# Reading an Antibody Interface on an HTH ArsR-Type Domain

Target, an HTH arsR-type domain-containing protein from Pseudomonadota (possibly one domain of it): MADLFNTLSSGVRREIISLLKDKDLTAGEIADRLDVTKPTLSGHFNVLKSADLIIAERSGTTITYSLNTTVAEELLASLVGLLTSKEKDKG

Starting antibody, heavy-chain and light-chain variable domains: VH: QVQLVQSGAEVKKPGSSVKVSCKASGYTFTEYRMNWVRQAPGQGLEWMGRVSPNDGSTDYAEKFKKRVTITADKSTSTAYMELSSLRSEDTAVYYCARFAPYYPDGTYWGQGTLVTVSS VL: EIVLTQSPDFQSVTPKEKVTITCSANSAVSYIYWYQQKPDQSPKLWVHGTSKLESGVPSRFSGSGSGTDFTLTINSLEAEDAATYYCHHSDDDYSTFGGGTKVEIK

The two are predicted to dock like this:
Amino acid sequence: MADLFNTLSSGVRREIISLLKDKDLTAGEIADRLDVTKPTLSGHFNVLKSADLIIAERSGTTITYSLNTTVAEELLASLVGLLTSKEKDKG
Amino acid sequence: QVQLVQSGAEVKKPGSSVKVSCKASGYTFTEYRMNWVRQAPGQGLEWMGRVSPNDGSTDYAEKFKKRVTITADKSTSTAYMELSSLRSEDTAVYYCARFAPYYPDGTYWGQGTLVTVSS
Amino acid sequence: EIVLTQSPDFQSVTPKEKVTITCSANSAVSYIYWYQQKPDQSPKLWVHGTSKLESGVPSRFSGSGSGTDFTLTINSLEAEDAATYYCHHSDDDYSTFGGGTKVEIK
Repeated sequence: MADLFNTLSSGVRREIISLLKDKDLTAGEIADRLDVTKPTLSGHFNVLKSADLIIAERSGTTITYSLNTTVAEELLASLVGLLTSKEKDKG
Repeated sequence: QVQLVQSGAEVKKPGSSVKVSCKASGYTFTEYRMNWVRQAPGQGLEWMGRVSPNDGSTDYAEKFKKRVTITADKSTSTAYMELSSLRSEDTAVYYCARFAPYYPDGTYWGQGTLVTVSS
Repeated sequence: EIVLTQSPDFQSVTPKEKVTITCSANSAVSYIYWYQQKPDQSPKLWVHGTSKLESGVPSRFSGSGSGTDFTLTINSLEAEDAATYYCHHSDDDYSTFGGGTKVEIK
């Protein structure tokens, strides 16, 4: 749960997920839309890959990313459970 | 709130150089590339180049490659564009811009800096 | 290097008529942006991701296209739409603008 919150805390990472929800995209296509520095983008990809939210597929010099729908659905289910139940104070 | 504030207008003689500054605020300066675009009077937009503030790496348009130097100072969150060997056709408004045209980050332009090259 | 060619350079159009602006790339691009610029102002992002209107942009505007050919359309021209419109592409190596299309009210 803490790792998932950290994974989704970045606007850039949420935008990457949003783009990939619509279709698979190459690293270049994502980079074009984000205009962030290269190490920053690579760092975001690594965080998302480590959380299994995106899948990288290499073909030659091209990396294509897709959304991991299984993990994304599990995340959605976790958030729905959190929002639909009264959370107790942990004091 | 994201703001890009540029240095003031300059009048330069042919053969000299100009250095325009762009102070960024409201975001993490090292996460986004900073672009420089110019517009001569009555003309279109010309991309000159950009810098990655995290390591200083640059991409330059071929037209400007031999005369432009774009830098970034992380400690002051300020990008710079220096254009050397100025000519009258370099008279233009020079803009810094952050190109991130997606929600919620957005695209931001500085107010522009008029550089006039005259003898 | 990607080159964007806009057409026409200039249009004078009767109010309420349709305006069509084209942007052609010399090789395929994944998307383009459109900017509106009025005299003495910085450009404003108008359409992103080829077809997504920025907040506050009237619904009479639409963007479309793919590959090498992209279009910005104003369905029924209003006086405040008189401006110069630029297409724009950016990738890992460089960025480029089209030459611009000036739209005036006839």

Residues are numbered sequentially along each chain. The structures here are computed models of the target and antibody together, and every outcome is a prediction from them, not a laboratory measurement.

The target site combines helices with a short loop, Asp35 to Thr37. Asp32 and Asp35 make part of it acidic, Arg33 adds a positive charge, and Val12, Leu34 and Val36 offer greasy surface, with Glu15 nearby. In the starting model, heavy-chain Arg33 and Arg50 each form a salt bridge with target Asp35, while heavy-chain Tyr102 rests against target Glu15 and Leu34.

Each mutant below is built on the baseline, meaning the best design so far.

## 1. Heavy-chain R50N and Y102L, light-chain D92N

Q: Three CDR residues change: Arg50 in CDR-H2, Tyr102 in CDR-H3 and Asp92 in CDR-L3. How does the mutant compare with the baseline?

A: It is predicted to weaken binding, so the starting antibody remains the baseline. There, Arg50 pairs with target Asp35, Tyr102 packs against Glu15 and Leu34, and the backbone of Asp92 hydrogen-bonds to Asp32. The mutant's model is too uncertain to read new contacts. Asparagine cannot replace arginine's positive charge beside Asp35, which may contribute, but the three changes are not separated.

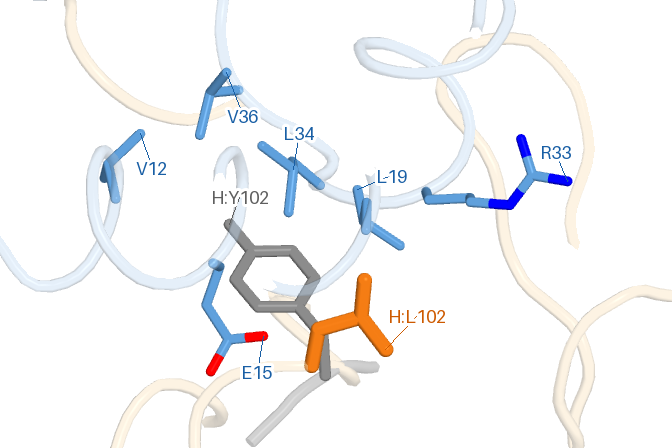
Heavy-chain Y102L near target Glu15 and Leu34, with the old side chain gray, the new one orange and the target's residues blue. These views use one predicted model apiece and draw its polar contacts as dashes; the description keeps to bonds found in a majority of the models.

## 2. Heavy-chain R33K, light-chain S90I and D92N

Q: Arg33 in CDR-H1 becomes lysine, while Ser90 and Asp92 in CDR-L3 become isoleucine and asparagine. What follows?

A: Predicted affinity rises, and this mutant becomes the baseline. Lys33 keeps the backbone-backbone hydrogen bond with target Asp35 and packs on Asp35 and Val36, though Arg33's salt bridge is no longer seen. Ile90 now packs on Asp35, where Ser90 made little contact. Asn92 packs on Asp32 in place of a backbone hydrogen bond, and light-chain His48 gains a hydrogen bond to Glu15. Losing a negative charge near Asp32 may help, but the benefit belongs to the group.

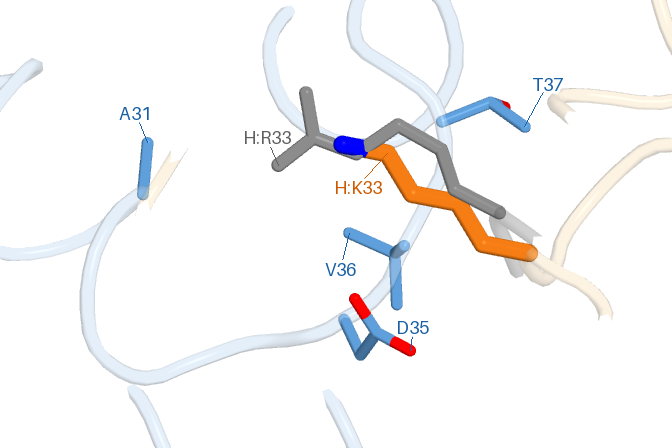
Heavy-chain R33K near target Asp35, Val36 and Thr37.

## 3. Heavy-chain K33V, light-chain I90Y

Q: Position 33 in CDR-H1 becomes valine, and position 90 in CDR-L3 becomes tyrosine. Where does the mutant land?

A: Predicted binding is about unchanged, and the baseline stays in place. Val33 keeps the backbone-backbone hydrogen bond with target Asp35 but no longer packs on Val36. Tyr90 still packs on Asp35. Light-chain Asp91 gains packing on Asp32, while light-chain Ser30 loses its hydrogen bond to Arg33. The retained backbone bond may partly explain the small effect, since it does not need lysine's charge.

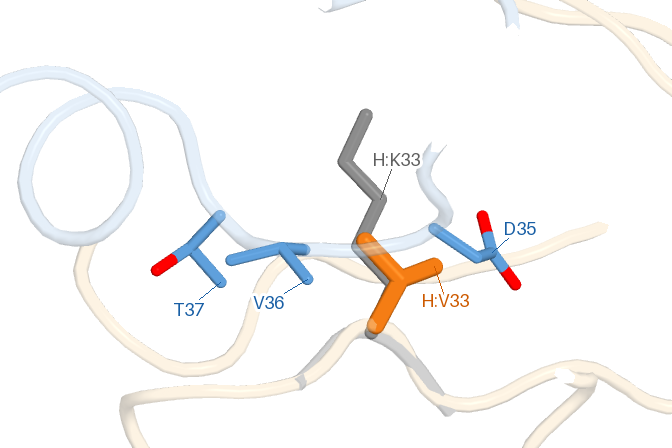
Heavy-chain K33V near target Asp35, Val36 and Thr37.

## 4. Heavy-chain S52L, light-chain S30E

Q: Ser52 in CDR-H2 becomes leucine and Ser30 in CDR-L1 becomes glutamate. How does the pair fare?

A: The mutant is computed to be strongly unfavorable, and the baseline is kept. Before the changes, Ser52 only grazes target Thr37, whereas Ser30 packs on Arg33 and hydrogen-bonds to it. No reliable arrangement emerges afterward. Glutamate's charge is opposite to that of Arg33, so simple charge matching does not explain the drop.

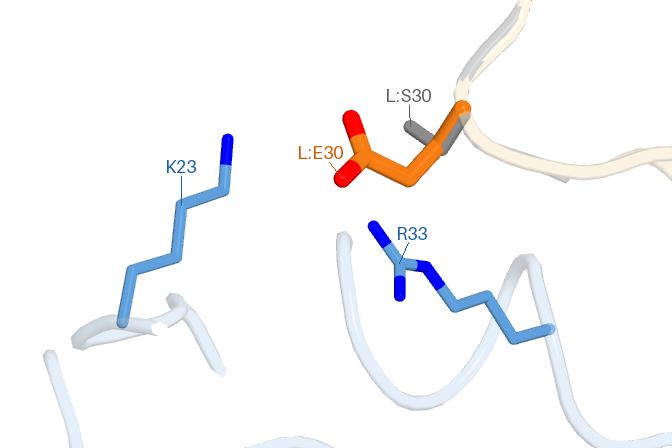
Light-chain S30E near target Lys23 and Arg33, with the mutant laid onto the earlier design's pose.

## 5. Heavy-chain P53L

Q: A single change turns Pro53 in CDR-H2 into leucine. What does the model say?

A: The mutant is less likely to bind, by the model, and the baseline is unchanged. Both proline and leucine make only slight contact with target Thr37. The contacts therefore leave the result unexplained.

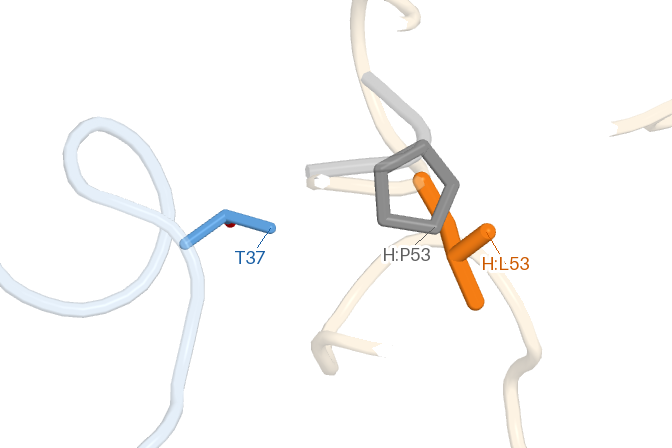
Heavy-chain P53L near target Thr37.

## 6. Light-chain D91K

Q: Asp91 in CDR-L3 sits near target Asp32. What does reversing its charge to lysine do?

A: Predicted affinity falls, and the baseline holds. Two negative charges no longer face each other, yet Lys91 touches Asp32 only lightly. Heavy-chain Tyr102 gains packing on Leu34, while light-chain His48 loses its hydrogen bond to Glu15 and Ile90 its packing on Asp35. Those losses may outweigh the relief of like charges.

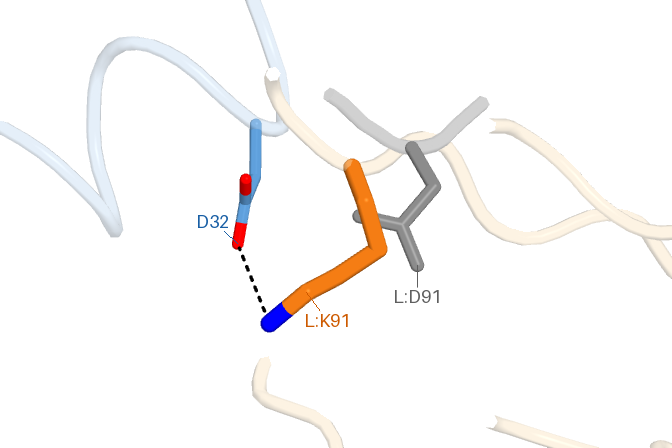
Light-chain D91K near target Asp32.

## 7. Heavy-chain Y102P, light-chain Y31S

Q: Two tyrosines go: Tyr102 in CDR-H3 becomes proline, and Tyr31 in CDR-L1 becomes serine. How does the mutant compare?

A: It is predicted to bind about as well as the baseline, which is retained. Tyr102 packs on target Gly11 and Val12, while Pro102 makes only light contact with Gly11 and Glu15. Tyr31's packing on Leu19 and Arg33 gives way to a hydrogen bond between Ser31 and Arg33. Heavy-chain Pro101 gains packing on Val12, but light-chain His48 loses its bond to Glu15. New contacts may roughly offset the lost ones.

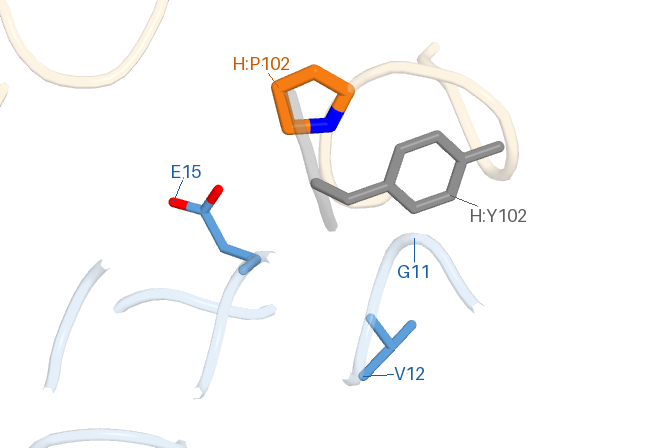
Heavy-chain Y102P near target Gly11, Val12 and Glu15.

## 8. Heavy-chain A100F

Q: Ala100 in CDR-H3 has no steady target contact. What happens when it becomes phenylalanine?

A: The change is computed to be unfavorable, so the baseline does not move. Phe100 does pack on target Gly11, Val12 and Leu34, and the backbone of heavy-chain Tyr103 gains a hydrogen bond to Arg14. However, the pose shifts and heavy-chain Tyr102 loses its packing on Val12. Phenylalanine's bulk may disturb the arrangement more than its greasy contacts repay.

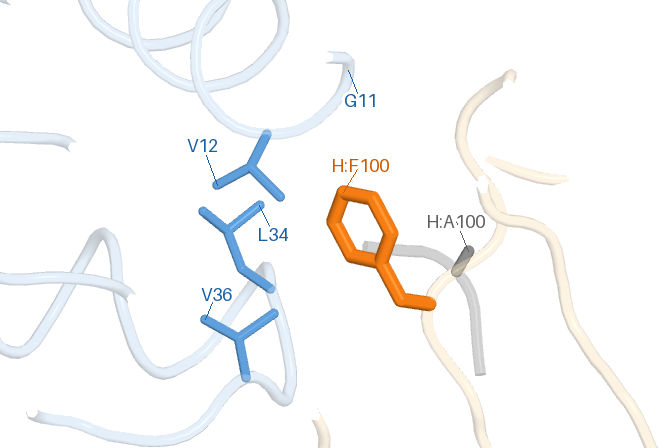
Heavy-chain A100F near target Gly11, Val12, Leu34 and Val36.

## 9. Heavy-chain K33M, light-chain S30Y and H48R

Q: Lys33 in CDR-H1 becomes methionine, Ser30 in CDR-L1 becomes tyrosine, and the framework residue His48 becomes arginine. What is the result?

A: The mutant is predicted to weaken binding, and the baseline survives. Met33 packs on target Asp35, Val36 and Thr37 but loses the backbone-backbone bond with Asp35. Tyr30 still packs on Arg33 without the former hydrogen bond, and Arg48 has no steady contact where His48 bonded to Glu15. The pose shifts, and heavy-chain Glu31 and Asn54 lose packing on Thr40 and Thr37. The lost polar contacts may matter, but no one change can be blamed.

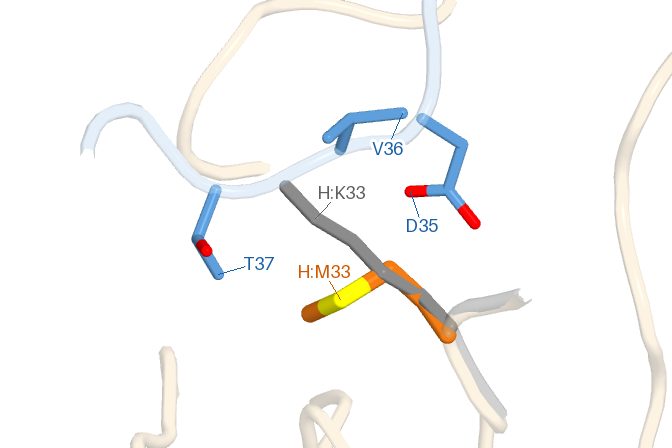
Heavy-chain K33M near target Asp35, Val36 and Thr37, with the old binder laid onto the new pose.

## 10. Light-chain I90D

Q: Ile90 in CDR-L3 packs on target Asp35. What if it alone becomes aspartate?

A: Predicted affinity falls sharply, and the baseline stands. The model no longer settles on a dependable pose, so new contacts cannot be read. Aspartate exchanges a greasy side chain for a negative charge near Asp32 and Asp35, and like-charge repulsion is a likely reason.

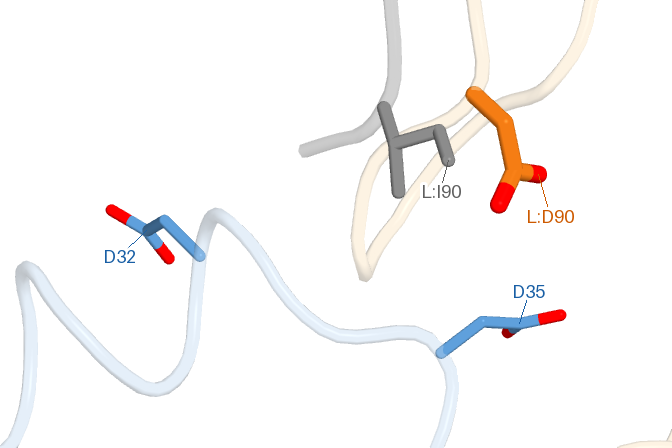
Light-chain I90D near target Asp32 and Asp35.

## 11. Heavy-chain T30V and Y102K, light-chain S30H

Q: Thr30 in CDR-H1 becomes valine, Tyr102 in CDR-H3 becomes lysine, and Ser30 in CDR-L1 becomes histidine. Where does this lead?

A: The mutant is less likely to bind, by the model, and the baseline carries on. Val30 keeps its backbone hydrogen bond to target Thr37, and His30 keeps both the packing and the hydrogen bond to Arg33. Tyr102's packing on Gly11 and Val12 shrinks to Lys102's light contact with Gly11 and Arg14. The pose shifts; heavy-chain Pro101 gains packing on Glu15, while light-chain His48 loses its bond there. Lysine near positively charged Arg14 may be a poor match, though the changes are not isolated.

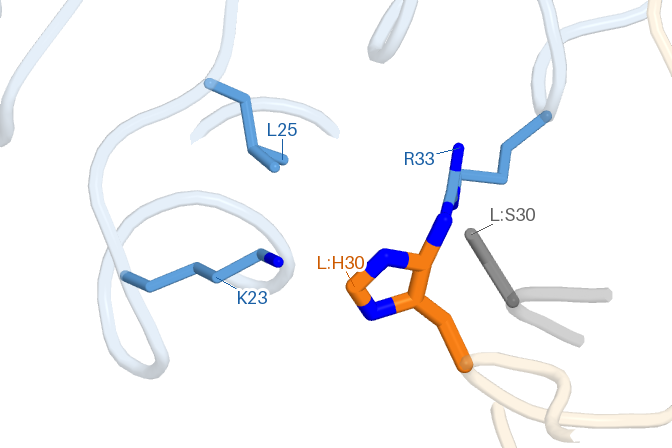
Light-chain S30H near target Lys23, Leu25 and Arg33.

## 12. Heavy-chain Y32M, light-chain D91K

Q: Tyr32 in CDR-H1 becomes methionine, alongside lysine at position 91 in CDR-L3. How does the mutant do?

A: It is computed to be unfavorable, leaving the baseline alone. Met32 keeps Tyr32's packing on target Val36 but not on Val12. Lys91 forms a salt bridge with Asp32, and heavy-chain Tyr102 and Tyr103 gain packing on Leu34 and Val12. Still, the pose shifts and light-chain His48 loses its bond to Glu15. The new salt bridge evidently does not rescue the mutant, and the contacts do not clearly say why.

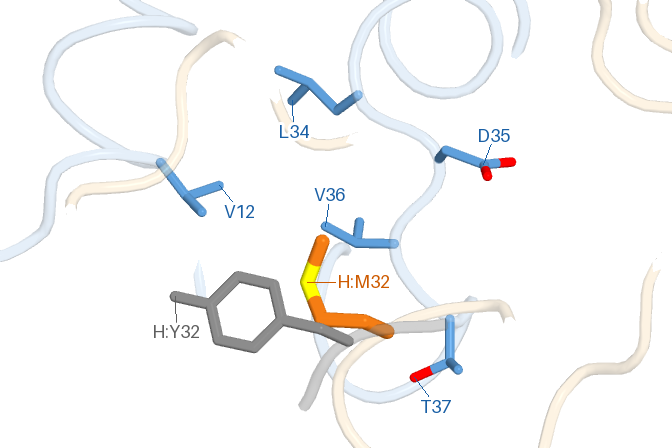
Heavy-chain Y32M near target Val12, Leu34, Asp35, Val36 and Thr37.

## 13. Heavy-chain K33R and Y103K

Q: Lys33 in CDR-H1 becomes arginine, and Tyr103 in CDR-H3 becomes lysine. What is predicted?

A: Predicted affinity falls, and the baseline is not replaced. Beforehand, Lys33 holds its backbone-backbone bond with target Asp35 and packs on Asp35 and Val36, while Tyr103's backbone bonds to Glu15. The new pose is too unsure to interpret. Arginine preserves the positive charge, so charge at position 33 does not explain the result.

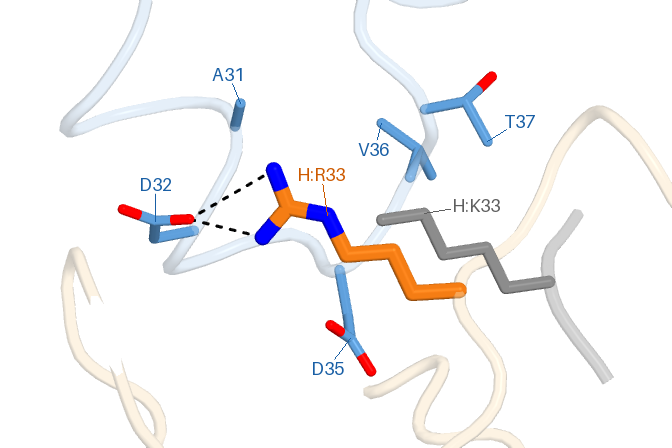
Heavy-chain K33R near target Ala31, Asp32, Asp35, Val36 and Thr37.

## 14. Light-chain H48R

Q: The framework residue His48 hydrogen-bonds to target Glu15. What does arginine do there on its own?

A: The change is predicted to strengthen binding, and the mutant becomes the baseline. Arg48 itself has no steady target contact, but the pose shifts. Heavy-chain Lys33 gains a salt bridge with Asp32, heavy-chain Arg50 a hydrogen bond to that residue's backbone, and the backbone of heavy-chain Glu31 a bond to Thr40. Light-chain Ser30 and Tyr31 lose contacts with Arg33, and light-chain Asp91 no longer crowds Asp32. The better charge pairing around Asp32 may account for the gain.

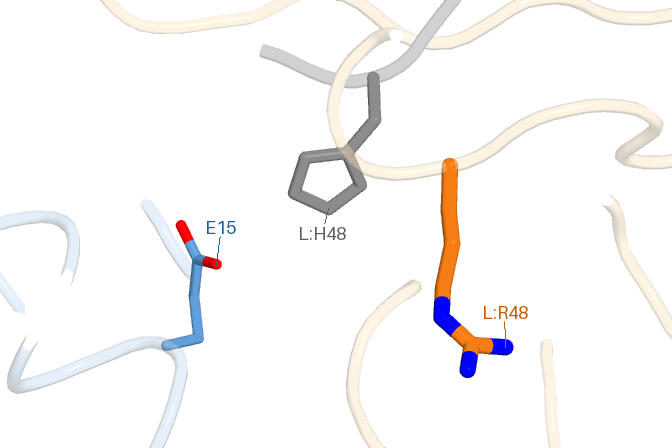
Light-chain H48R near target Glu15.

## 15. Heavy-chain K33N and Y102I, light-chain Y31F

Q: Lys33 in CDR-H1 becomes asparagine, Tyr102 in CDR-H3 isoleucine, and Tyr31 in CDR-L1 phenylalanine. How does this trio compare?

A: It is far less likely to bind, by the model, and the baseline remains. Asn33 packs on target Asp35 and hydrogen-bonds to it but loses the salt bridge with Asp32. Ile102 moves from Glu15 and Leu34 to Gly11 and Val12, and Phe31 swaps Glu15 for Arg33 while staying on Leu19. Light-chain Arg48 gains a salt bridge with Glu15 and light-chain Lys52 a hydrogen bond to Ser18, but heavy-chain Arg50 loses its bond to Asp32's backbone. Weaker charge pairing at Asp32 may contribute, though the changes are tested together.

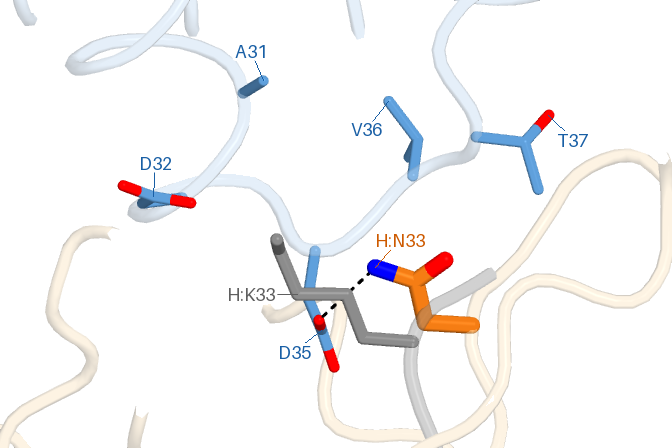
Heavy-chain K33N near target Ala31, Asp32, Asp35, Val36 and Thr37.

## 16. Heavy-chain Y32T, light-chain Y31S

Q: Two CDR1 tyrosines shrink: heavy-chain Tyr32 to threonine and light-chain Tyr31 to serine. What does the model predict?

A: Predicted affinity rises, and this mutant takes over as the baseline. Thr32 only brushes target Asp35, Val36 and Thr37, where Tyr32 packed on Val36; Ser31 only brushes Glu15, where Tyr31 packed on Glu15 and Leu19. Heavy-chain Glu31 loses packing on Thr40, and light-chain Ser30 a hydrogen bond to Asp22. In return, heavy-chain Arg50 gains a salt bridge with Asp32, which may outweigh the lost packing. The pair shares the credit.

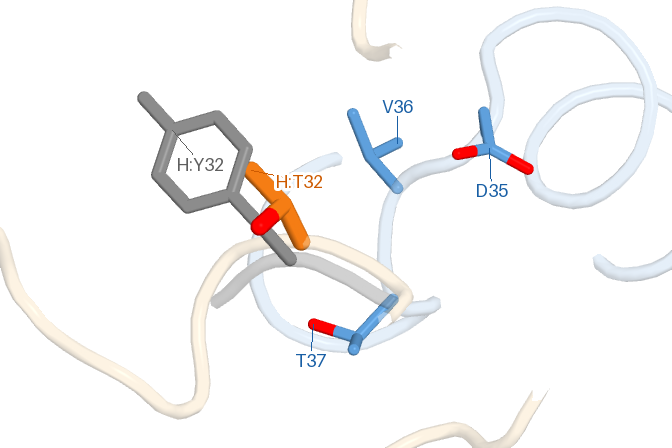
Heavy-chain Y32T near target Asp35, Val36 and Thr37.

## 17. Heavy-chain Y102K, light-chain D91A

Q: Tyr102 in CDR-H3 becomes lysine, and Asp91 in CDR-L3 becomes alanine. What is the outcome?

A: The mutant is predicted to weaken binding, and the baseline is kept. Lys102 still packs on target Glu15 and Leu34 and gains a salt bridge with Glu15, but loses Tyr102's contact with Val12. Ala91 only skims Asp32 and Arg33, where Asp91 had formed a salt bridge with Arg33. Losing that opposite-charge pair may be costly, though two changes arrive together.

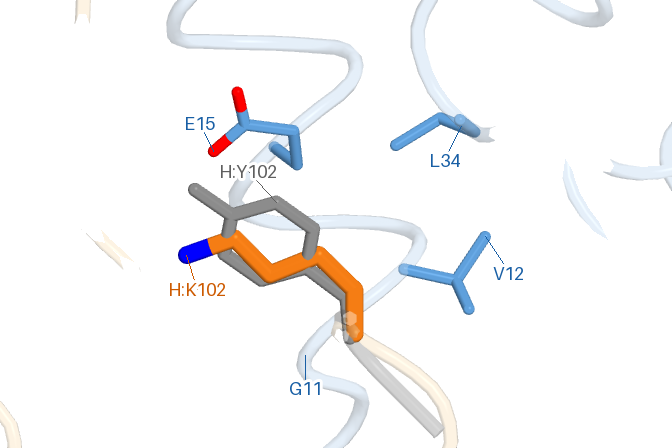
Heavy-chain Y102K near target Gly11, Val12, Glu15 and Leu34.

## The overall best

The best design is the mutant from trial 16, predicted to bind far better than the starting antibody. It carries heavy-chain Y32T and R33K, and light-chain Y31S, H48R, S90I and D92N. Its modeled interface earns moderate confidence.

Final antibody, heavy-chain and light-chain variable domains: VH: QVQLVQSGAEVKKPGSSVKVSCKASGYTFTETKMNWVRQAPGQGLEWMGRVSPNDGSTDYAEKFKKRVTITADKSTSTAYMELSSLRSEDTAVYYCARFAPYYPDGTYWGQGTLVTVSS VL: EIVLTQSPDFQSVTPKEKVTITCSANSAVSSIYWYQQKPDQSPKLWVRGTSKLESGVPSRFSGSGSGTDFTLTINSLEAEDAATYYCHHIDNDYSTFGGGTKVEIK

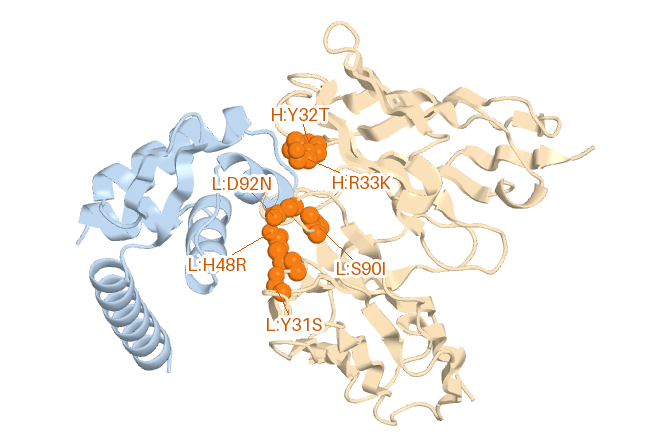
The whole final complex, with the target pale blue, the binder pale orange and the side chains that differ from the start shown as orange spheres.

## What this target wants from a binder

The predictions favor positive charge facing target Asp32 and Asp35. In the final model, heavy-chain Lys33 and Arg50 supply it, and heavy-chain Asn35 adds a hydrogen bond to Asp35. Lysine at 33 sits in the best design, but valine is about neutral in company, and the losing methionine, arginine and asparagine mutants all carry other changes. Arg50 is tested only once, also in a group.

At light-chain position 90, a greasy or aromatic side chain suits the surface by Asp35. Aspartate is the clearest thing to avoid, since it fails badly alone. At light-chain 91, aspartate is favored: lysine loses alone and again in a pair, and alanine loses in a pair. The final model pairs Asp91 with target Arg33.

Heavy-chain Tyr102 spans Val12, Glu15 and Leu34 with both greasy and polar contact. Leucine, lysine and isoleucine appear there only in losing groups, while proline is neutral in a pair, so the preference for tyrosine is suggestive.

Small side chains at heavy-chain 32 and light-chain 31 are favored as a pair. Light-chain Arg48 helps alone in one baseline, yet sits in a losing group in an earlier trial, so its value may depend on context. Heavy-chain Ala100 and Pro53 are best left alone: phenylalanine and leucine, respectively, lose there as single changes.

More contacts do not guarantee a better prediction. What the predictions favor is well-matched charge around Asp32, Arg33 and Asp35, held in a pose that new bulk does not disturb.